# Side-chain changes in a minibinder against the beta-barrel assembly-enhancing protease

The target is the beta-barrel assembly-enhancing protease from Bacillota, possibly a single domain of it.

Target sequence: MSFVEALERKLDQLMKEPDHPQTFNHIGVLLYQMKDLQAAAMYFQRAYQLNPLNEDVLYNYASLLYQQGEFQQAIPIYKAYLALNENDIEMIQKLGDCYYHLGEYESAGKMYEALQKYREENL

Starting binder sequence: ELTIEDILELFEENPELYEELEKAFESGDLEKAEEVLEELKEKSKDPEIQERAIDVGFVMYQSMVLKKQ

Predicted structure:
């Protein structure tokens, strides 16, 4: 099944069923695979608004925002993800990197310290 | 039973809103897209449109993009 055919089916599903957050997220993934990153971001953002506690949505939305250089927007999404997955070291680093890109070096440093302490305690 | 055609008819009556929605999607500006769709809701007294206009507006726009391909 092509990405276009898969997308058409998901759009039809959204019209027929009320489970919008998961469907919006799946549409976002298909649009990302089709290289329409701006549309993908809009669909991930809508999925986030409808269910801000879905881990897949948080990951996809934050990752795409980061890829687009939207670091200020990515920060709260990474924080929401980390509230559910406190020890995800990759996401701790991504949050720190967002602060660093914005020139918020004190906040970035706190994230990097947390990462260093985690590595020392688990090595 | 809200359909894509119902939302399309509202945009046909309000072509400036469609142009604004297109610009919002092209720039990835969700806040602007939602503002356009909220304004579209005000053009209708239909409770289904007022409840679902944002979701159906997303579907309507993306379906039209696919048809141009």
């Amino acid at each position: 099944m092509s990405f276009v055919e898969a997308l058409e089916r998901k759009l039809d599903q959204l019209m027929k069923e009320p489970d919008h957050p998961q469907t919006f997220n799946h549409i976002g993934v298909l649009l990302y695979q089709m290289k329409d990153l701006q549309a993908a971001a809009m669909y991930f953002q809508r999925a986030y608004q409808l269910n801000p506690l879905n881990e897949d949505v948080l990951y996809n939305y934050a990752s795409l925002l980061y890829q687009q250089g939207e670091f200020q927007q990515a920060i709260p999404i990474y924080k929401a993800y980390l509230a559910l997955n406190e020890n995800d070291i990759e996401m701790i680093q991504k949050l720190g990197d967002c602060y660093y890109h914005l020139g918020e070096y004190e906040s970035a440093g706190k994230m990097y310290e947390a990462l260093q302490k985690y590595r020392e305690e688990n090595l | 039973e809200l359909t894509i055609e119902d939302i399309l008819e509202l945009f046909e009556e309000n072509p400036e809103l469609y142009e604004e929605l297109e610009k919002a999607f092209e720039s990835g500006d969700l806040e602007k897209a939602e503002e356009v769709l909220e304004e579209l809701k005000e053009k209708s007294k239909d409770p289904e449109i007022q409840e679902r206009a944002i979701d159906v507006g997303f579907v309507m726009y993306q379906s039209m993009v696919l048809k141009k391909q």

All structures here are predicted, and the binding outcomes are computed from their interfaces rather than measured.

## The surface around target M15 and R46

Trial 1 makes the change R52W, and the binder carrying it is predicted to bind worse than the starting design. R52, in binder helix 4, donates a hydrogen bond to the backbone of target M15. A rigid indole may be unable to reach where the flexible arginine does, although the variant's placement is too uncertain to confirm this. R52 stays.

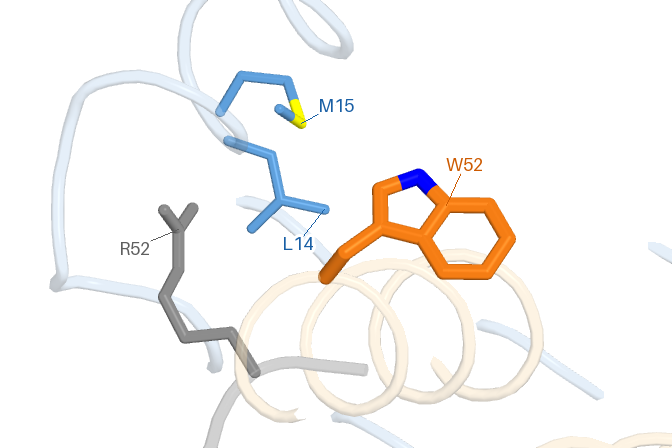
R52W is overlaid on the earlier pose beside target L14 and M15, with the old side chain gray, the new one orange and target residues blue. In every panel, a dashed line is a polar contact in that particular model; the description keeps to bonds found in a majority of the models.

Trial 2 evaluates T3I with I54D, and this binder is expected to bind far more weakly than the starting design. Binder T3, in a loop, only grazes target M15, while I54 in helix 4 rests against target R46. The variant has no reliable binding position. Aspartate might seem a good partner for arginine, but it offers less packing surface than isoleucine and favors helices less. That is a plausible cost, though the two changes are not separated. Neither is kept.

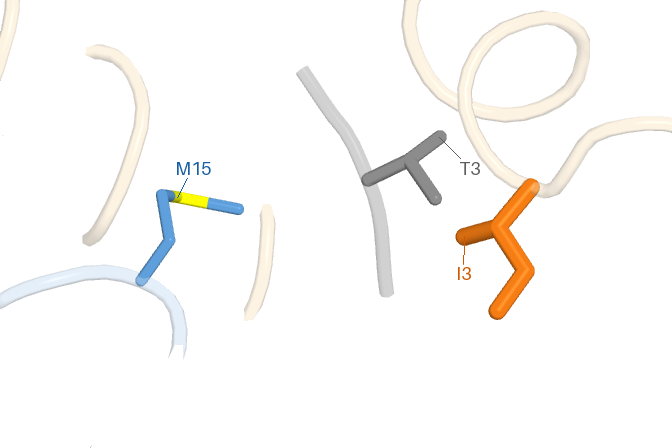
T3I is overlaid on the earlier pose beside target M15.

Trial 3 pairs E26D with F58D, which, according to the prediction, makes the binder far worse at holding the target. E26 in binder helix 2 hardly reaches target Q38. F58 in helix 4 nestles among target F24, M42 and Y43, and its backbone hydrogen-bonds to Y43. The new contacts are uncertain, but putting a charge in this largely nonpolar patch is the likelier cause. Both changes are dropped.

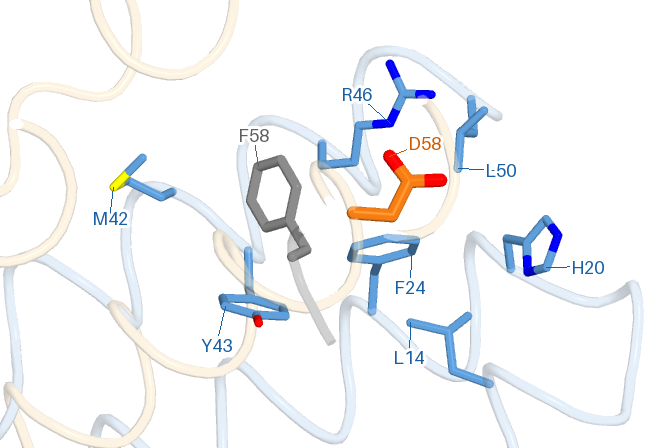
F58D is overlaid on the earlier pose among target F24, M42, Y43 and R46.

## The binder's C-terminal end and target V4, L7 and L11

With Q62W applied in trial 4, predicted binding is greatly reduced. Q62 in binder helix 4 lies against target L11 and L31. Leucines are reasonable neighbors for an aromatic ring, yet the model finds no convincing arrangement, which suggests that tryptophan is too large for the space. The starting design remains the best design so far.

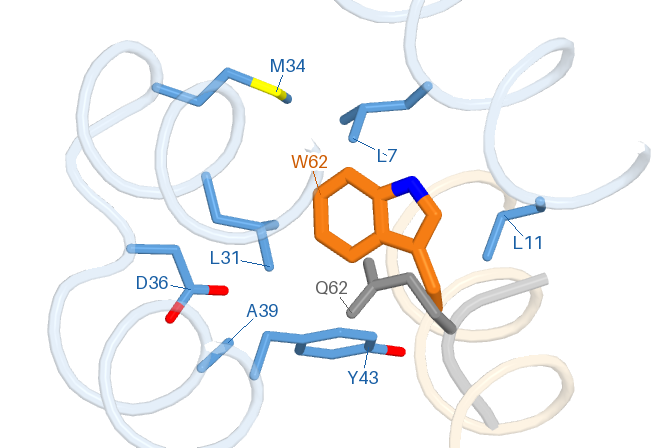
Q62W is shown with target L7, L11, L31 and Y43.

In trial 5, the binder bearing Q69W performs about like the best design so far in the model. The binder's terminal Q69 only brushes target V4, and tryptophan makes no lasting contact with the target. The added nonpolar surface apparently finds nothing to cover, and the change is not kept.

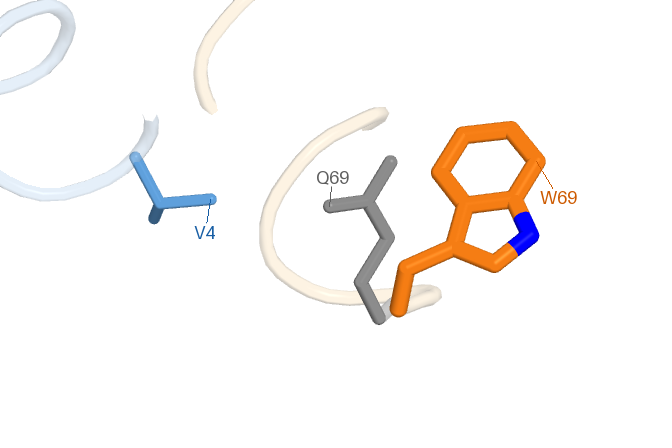
Q69W is shown with target V4.

Carrying Q62L and V65K in trial 6, the binder is predicted to bind better than the best design so far. Where glutamine met target L11 and L31, L62 meets L7, L11 and I27, an aliphatic group well matched to leucine. One turn along helix 4, V65 had no stable contact, whereas K65 lies along target L31 and forms a salt bridge with D36. Lysine suits such a boundary because it has a nonpolar stem and a charged tip. Binder F25 also gains contact with target Y43. Either change or both may account for the gain, and both are carried forward.

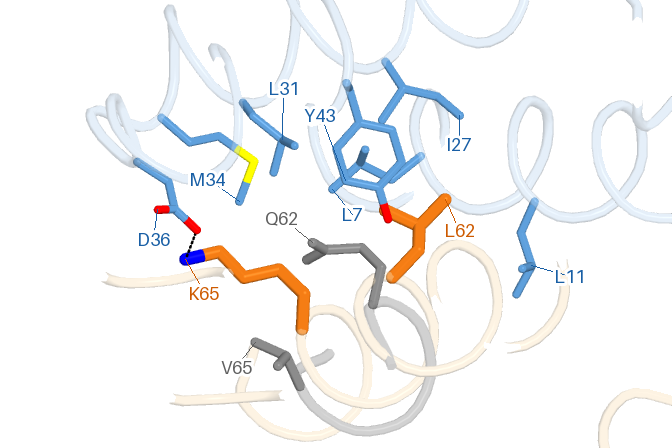
Q62L and V65K are shown with target L7, L11, I27, L31 and D36.

Trial 7 evaluates L62E, and this binder is computed to bind about as strongly as the best design so far. Glutamate keeps target L11, trades L7 and I27 for L31, and sits near the like charge of D36. Elsewhere, binder E34 gains a salt bridge to target R46 and binder V56 gains contact with target M15, while binder I4, I7 and F25 lose contacts. These shifts may offset one another, so position 62 does not appear to require a nonpolar residue. L62 stays.

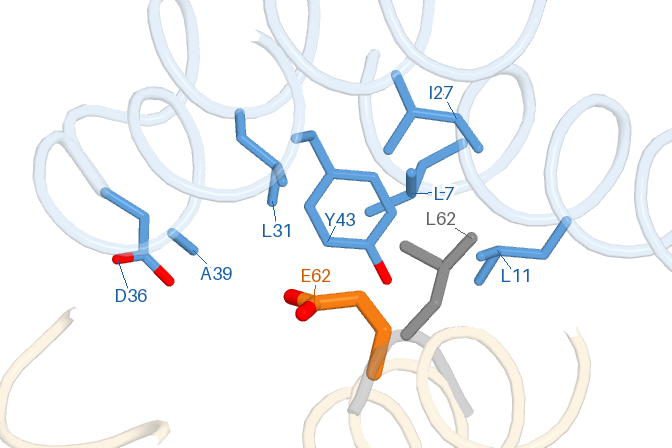
L62E is shown with target L7, L11, I27, L31 and D36.

## The patches around target M42 and L7

Trial 8 combines F58P with L66F, and the prediction has the binder holding the target far less well. In the best design so far, F58 contacts target F24, M42, Y43 and R46, while L66, late in helix 4, contacts V4, L7 and E8. The variant cannot be placed with confidence. Proline removes the aromatic ring and lacks the amide hydrogen that a helix needs, so it probably does harm, but the larger F66 may contribute too. Neither is kept.

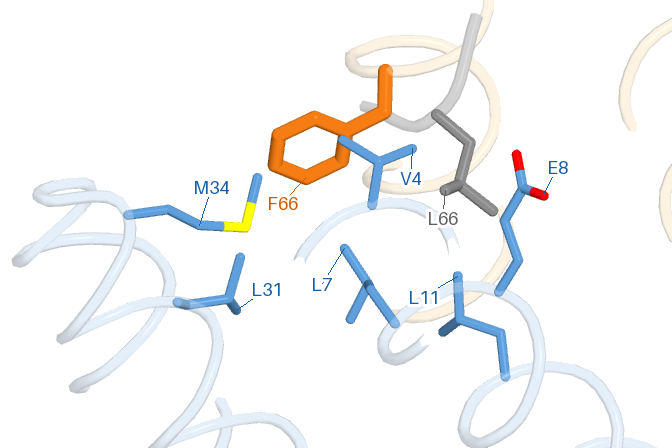
L66F is shown with target V4, L7, E8 and L11.

With F25P and K65V applied in trial 9, binding is expected to fall sharply. F25 in binder helix 2 covers target M42 and Y43, and K65 touches target L31 and pairs with D36. No dependable complex emerges. Proline may distort helix 2, and valine cannot form the salt bridge, but their shares of the loss are unknown. Both are discarded.

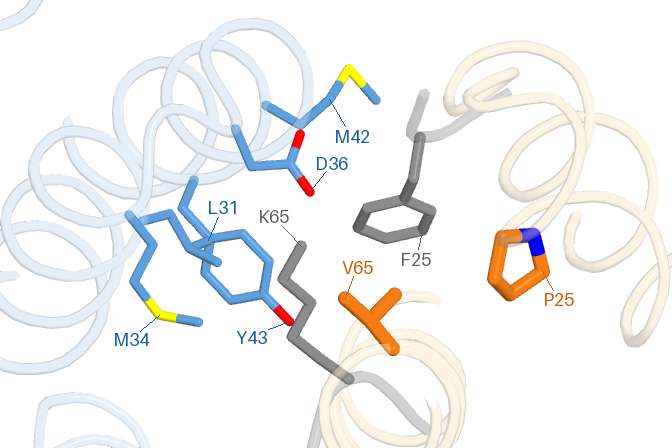
K65V and F25P are shown with target L31, D36, M42 and Y43.

In trial 10, the binder bearing F58L falls far short of the best design so far in predicted binding. Leucine is nonpolar and helix-friendly, yet the binder no longer settles into a clear position. Because this change comes alone, it shows that F58 itself matters to the model. Target F24, M42, Y43 and R46 seem to need the broad, flat ring, and F58 is retained.

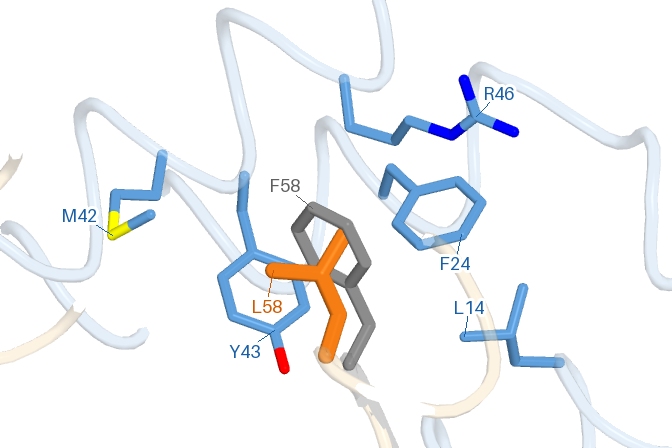
F58L is shown with target L14, F24, M42, Y43 and R46.

Carrying L30V in trial 11, the binder is modelled as binding far worse than the best design so far. At this position in binder helix 3, valine touches target M42 and Q45 just as leucine does. Farther away, binder L62 gains target Y43 and loses L7. These contacts do not explain so large a loss. Valine's shorter reach or weaker preference for helices may play a part, and L30 stays.

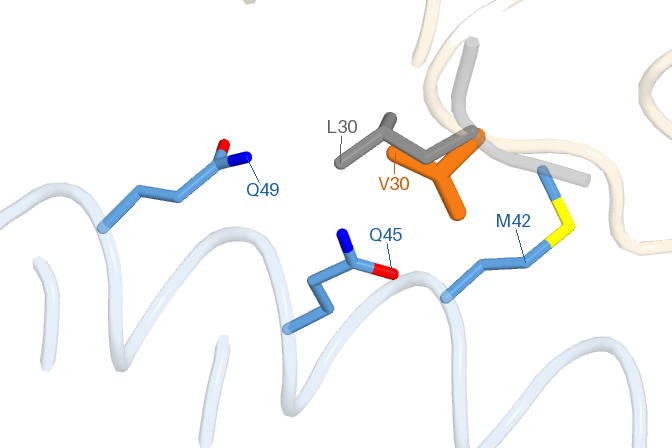
L30V is shown with target M42, Q45 and Q49.

Trial 12 evaluates I54L with Y61R, and this binder is predicted to bind much more weakly than the best design so far. On helix 4, I54 leans on target R46, while Y61 hydrogen-bonds to target D36 and covers A39. The variant's contacts cannot be read reliably. Arginine could in principle pair with D36, but it lacks tyrosine's ring, and leucine branches differently from isoleucine. Either difference could spoil the fit, and neither change is kept.

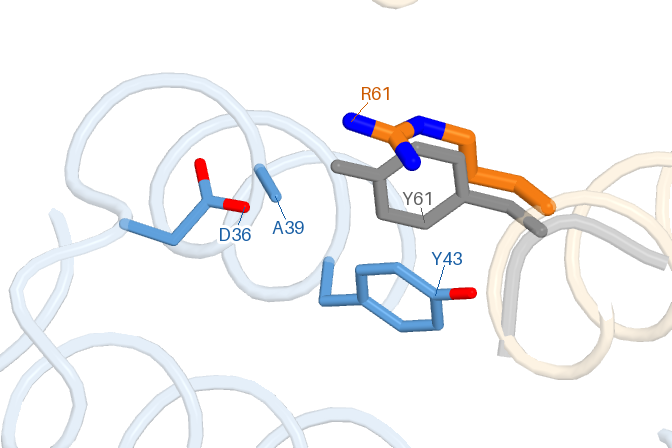
Y61R is shown with target D36, A39 and Y43.

In trial 13, L66W makes the binder far worse at holding the target, according to the prediction. L66 fits against V4, L7 and E8 on the target's first helix, whereas the tryptophan variant has no well-defined placement. Excess bulk is a reasonable explanation and would also fit the earlier trial containing L66F. Leucine stays.

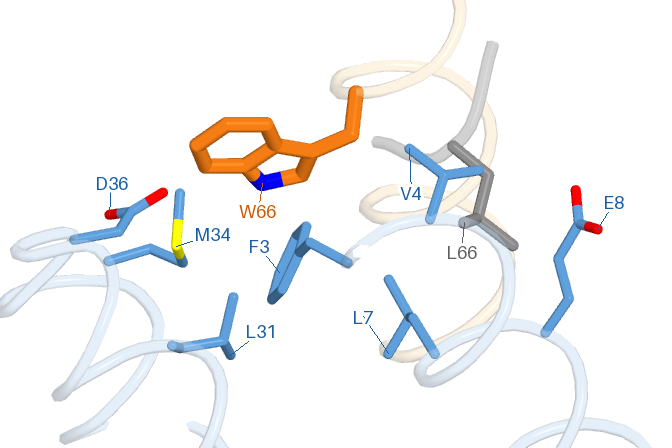
L66W is shown with target V4, L7, E8 and M34.

With L30N and L66K applied in trial 14, computed binding is much reduced. Binder L30 ordinarily meets target M42 and Q45, and L66 meets V4, L7 and E8. After both become polar, the model cannot dock the binder with any certainty. Lost nonpolar packing at either site could be responsible, and the prospect of K66 pairing with target E8 does not rescue the variant. Both changes are dropped.

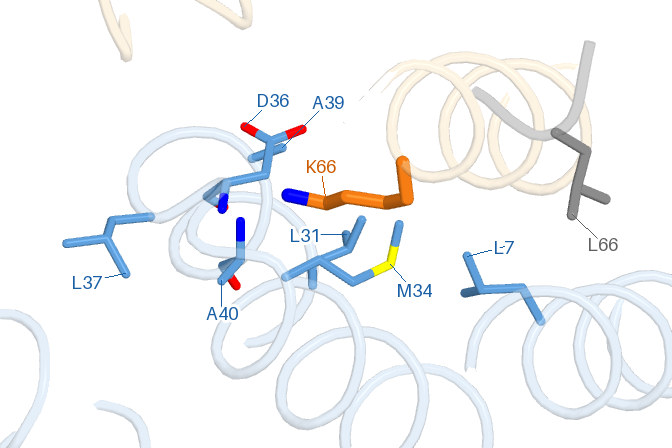
L66K is overlaid on the earlier pose near target L7, L31, M34 and D36.

## Around target L11 and the interface rim

In trial 15, the binder bearing S63V is predicted to outperform the best design so far. S63 in helix 4 scarcely reaches target L11, while valine packs against it. Binder Y61 and L62 also gain contact with target Y43. Replacing a small polar side chain with a nonpolar one probably covers L11 better and may seat the helix more snugly. S63V is carried forward with Q62L and V65K.

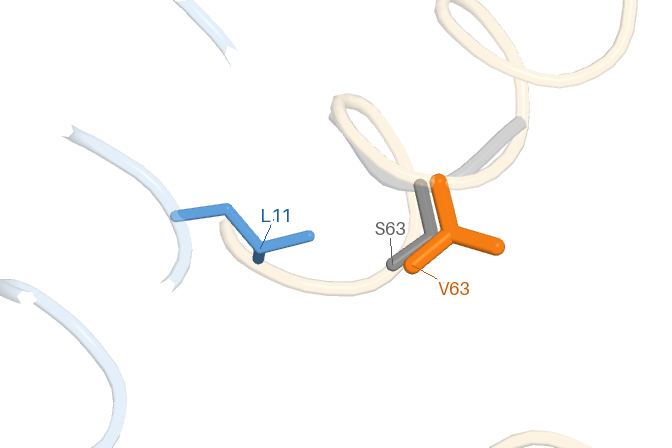
S63V is shown with target L11.

Carrying D29E in trial 16, the binder is expected to bind much like the best design so far. This binder loop position only skims target M42, with either residue. An extra methylene with the same charge seems to matter little at the rim, and D29 stays.

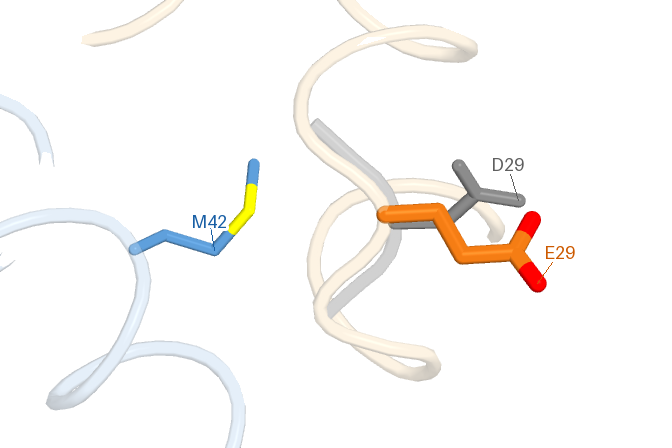
D29E is shown with target M42.

Trial 17 evaluates R52F with V59Y, and modelled binding is far weaker than for the best design so far. In that design, R52 rests on target P18, and V59, also in helix 4, sits among target L11, L14 and M15. The variant gives no trustworthy arrangement. Tyrosine may overfill the valine's site, but an aromatic residue at position 52 was already unfavorable alone, so neither change can take all the blame. Both are discarded.

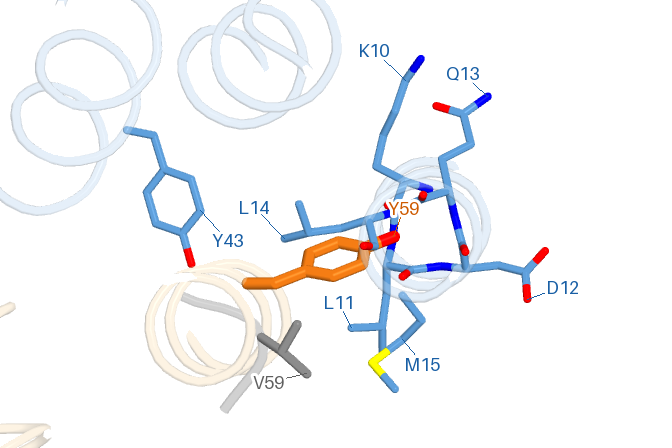
V59Y is overlaid on the earlier pose among target L11, L14, M15 and Y43.

In trial 18, the prediction is that L62I makes the binder better at holding the target. L62 at this stage contacts target L11, I27 and Y43. Isoleucine keeps these and adds L7. Since the two residues are isomers, the gain probably reflects shape, with isoleucine's branching fitting this site more closely. The change is kept.

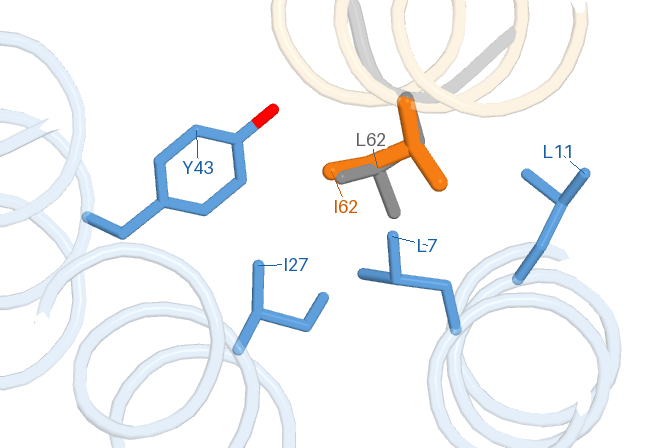
L62I is shown with target L7, L11, I27 and Y43.

## The interface as a whole

The best design overall carries Q62I, S63V and V65K relative to the start. It is predicted to bind far better than the starting design, and its interface is modelled with confidence.

Final binder sequence: ELTIEDILELFEENPELYEELEKAFESGDLEKAEEVLEELKEKSKDPEIQERAIDVGFVMYIVMKLKKQ

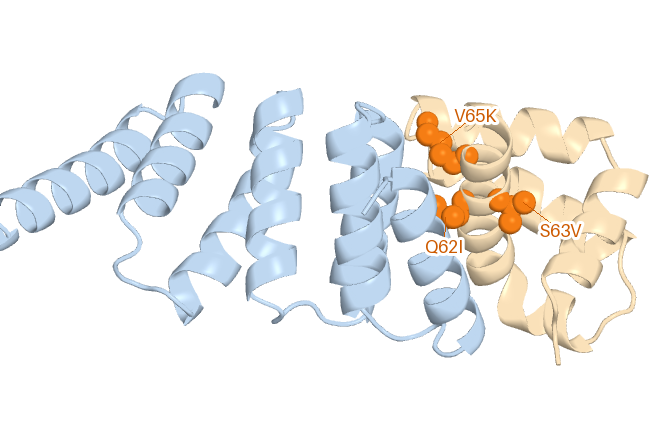
The final complex is shown with the target pale blue, the binder pale orange and the side chains that differ from the start as orange spheres.

The predictions favor a binder whose helix 4 presents a closely fitted, mostly nonpolar face. They favor phenylalanine at 58 against target F24, M42 and Y43, valine at 63 against L11, and leucine at 66 against V4, L7 and E8. Position 62 accepts medium-sized side chains, even glutamate, with isoleucine the best of those tried. Lysine at 65 complements target L31 and D36, although its benefit is never isolated. In helix 3, leucine is strongly preferred to valine at 30. Binder F25, I54, V59 and Y61 also carry contacts and appear worth preserving, though each is changed only alongside another residue.

The predictions disfavor tryptophan at 52, 62 or 66 and loss of the ring at 58. Paired changes also caution against proline within the helices and polar replacements at 30, 54 or 66. The changes tried at the binder's peripheral positions 29 and 69 make little computed difference.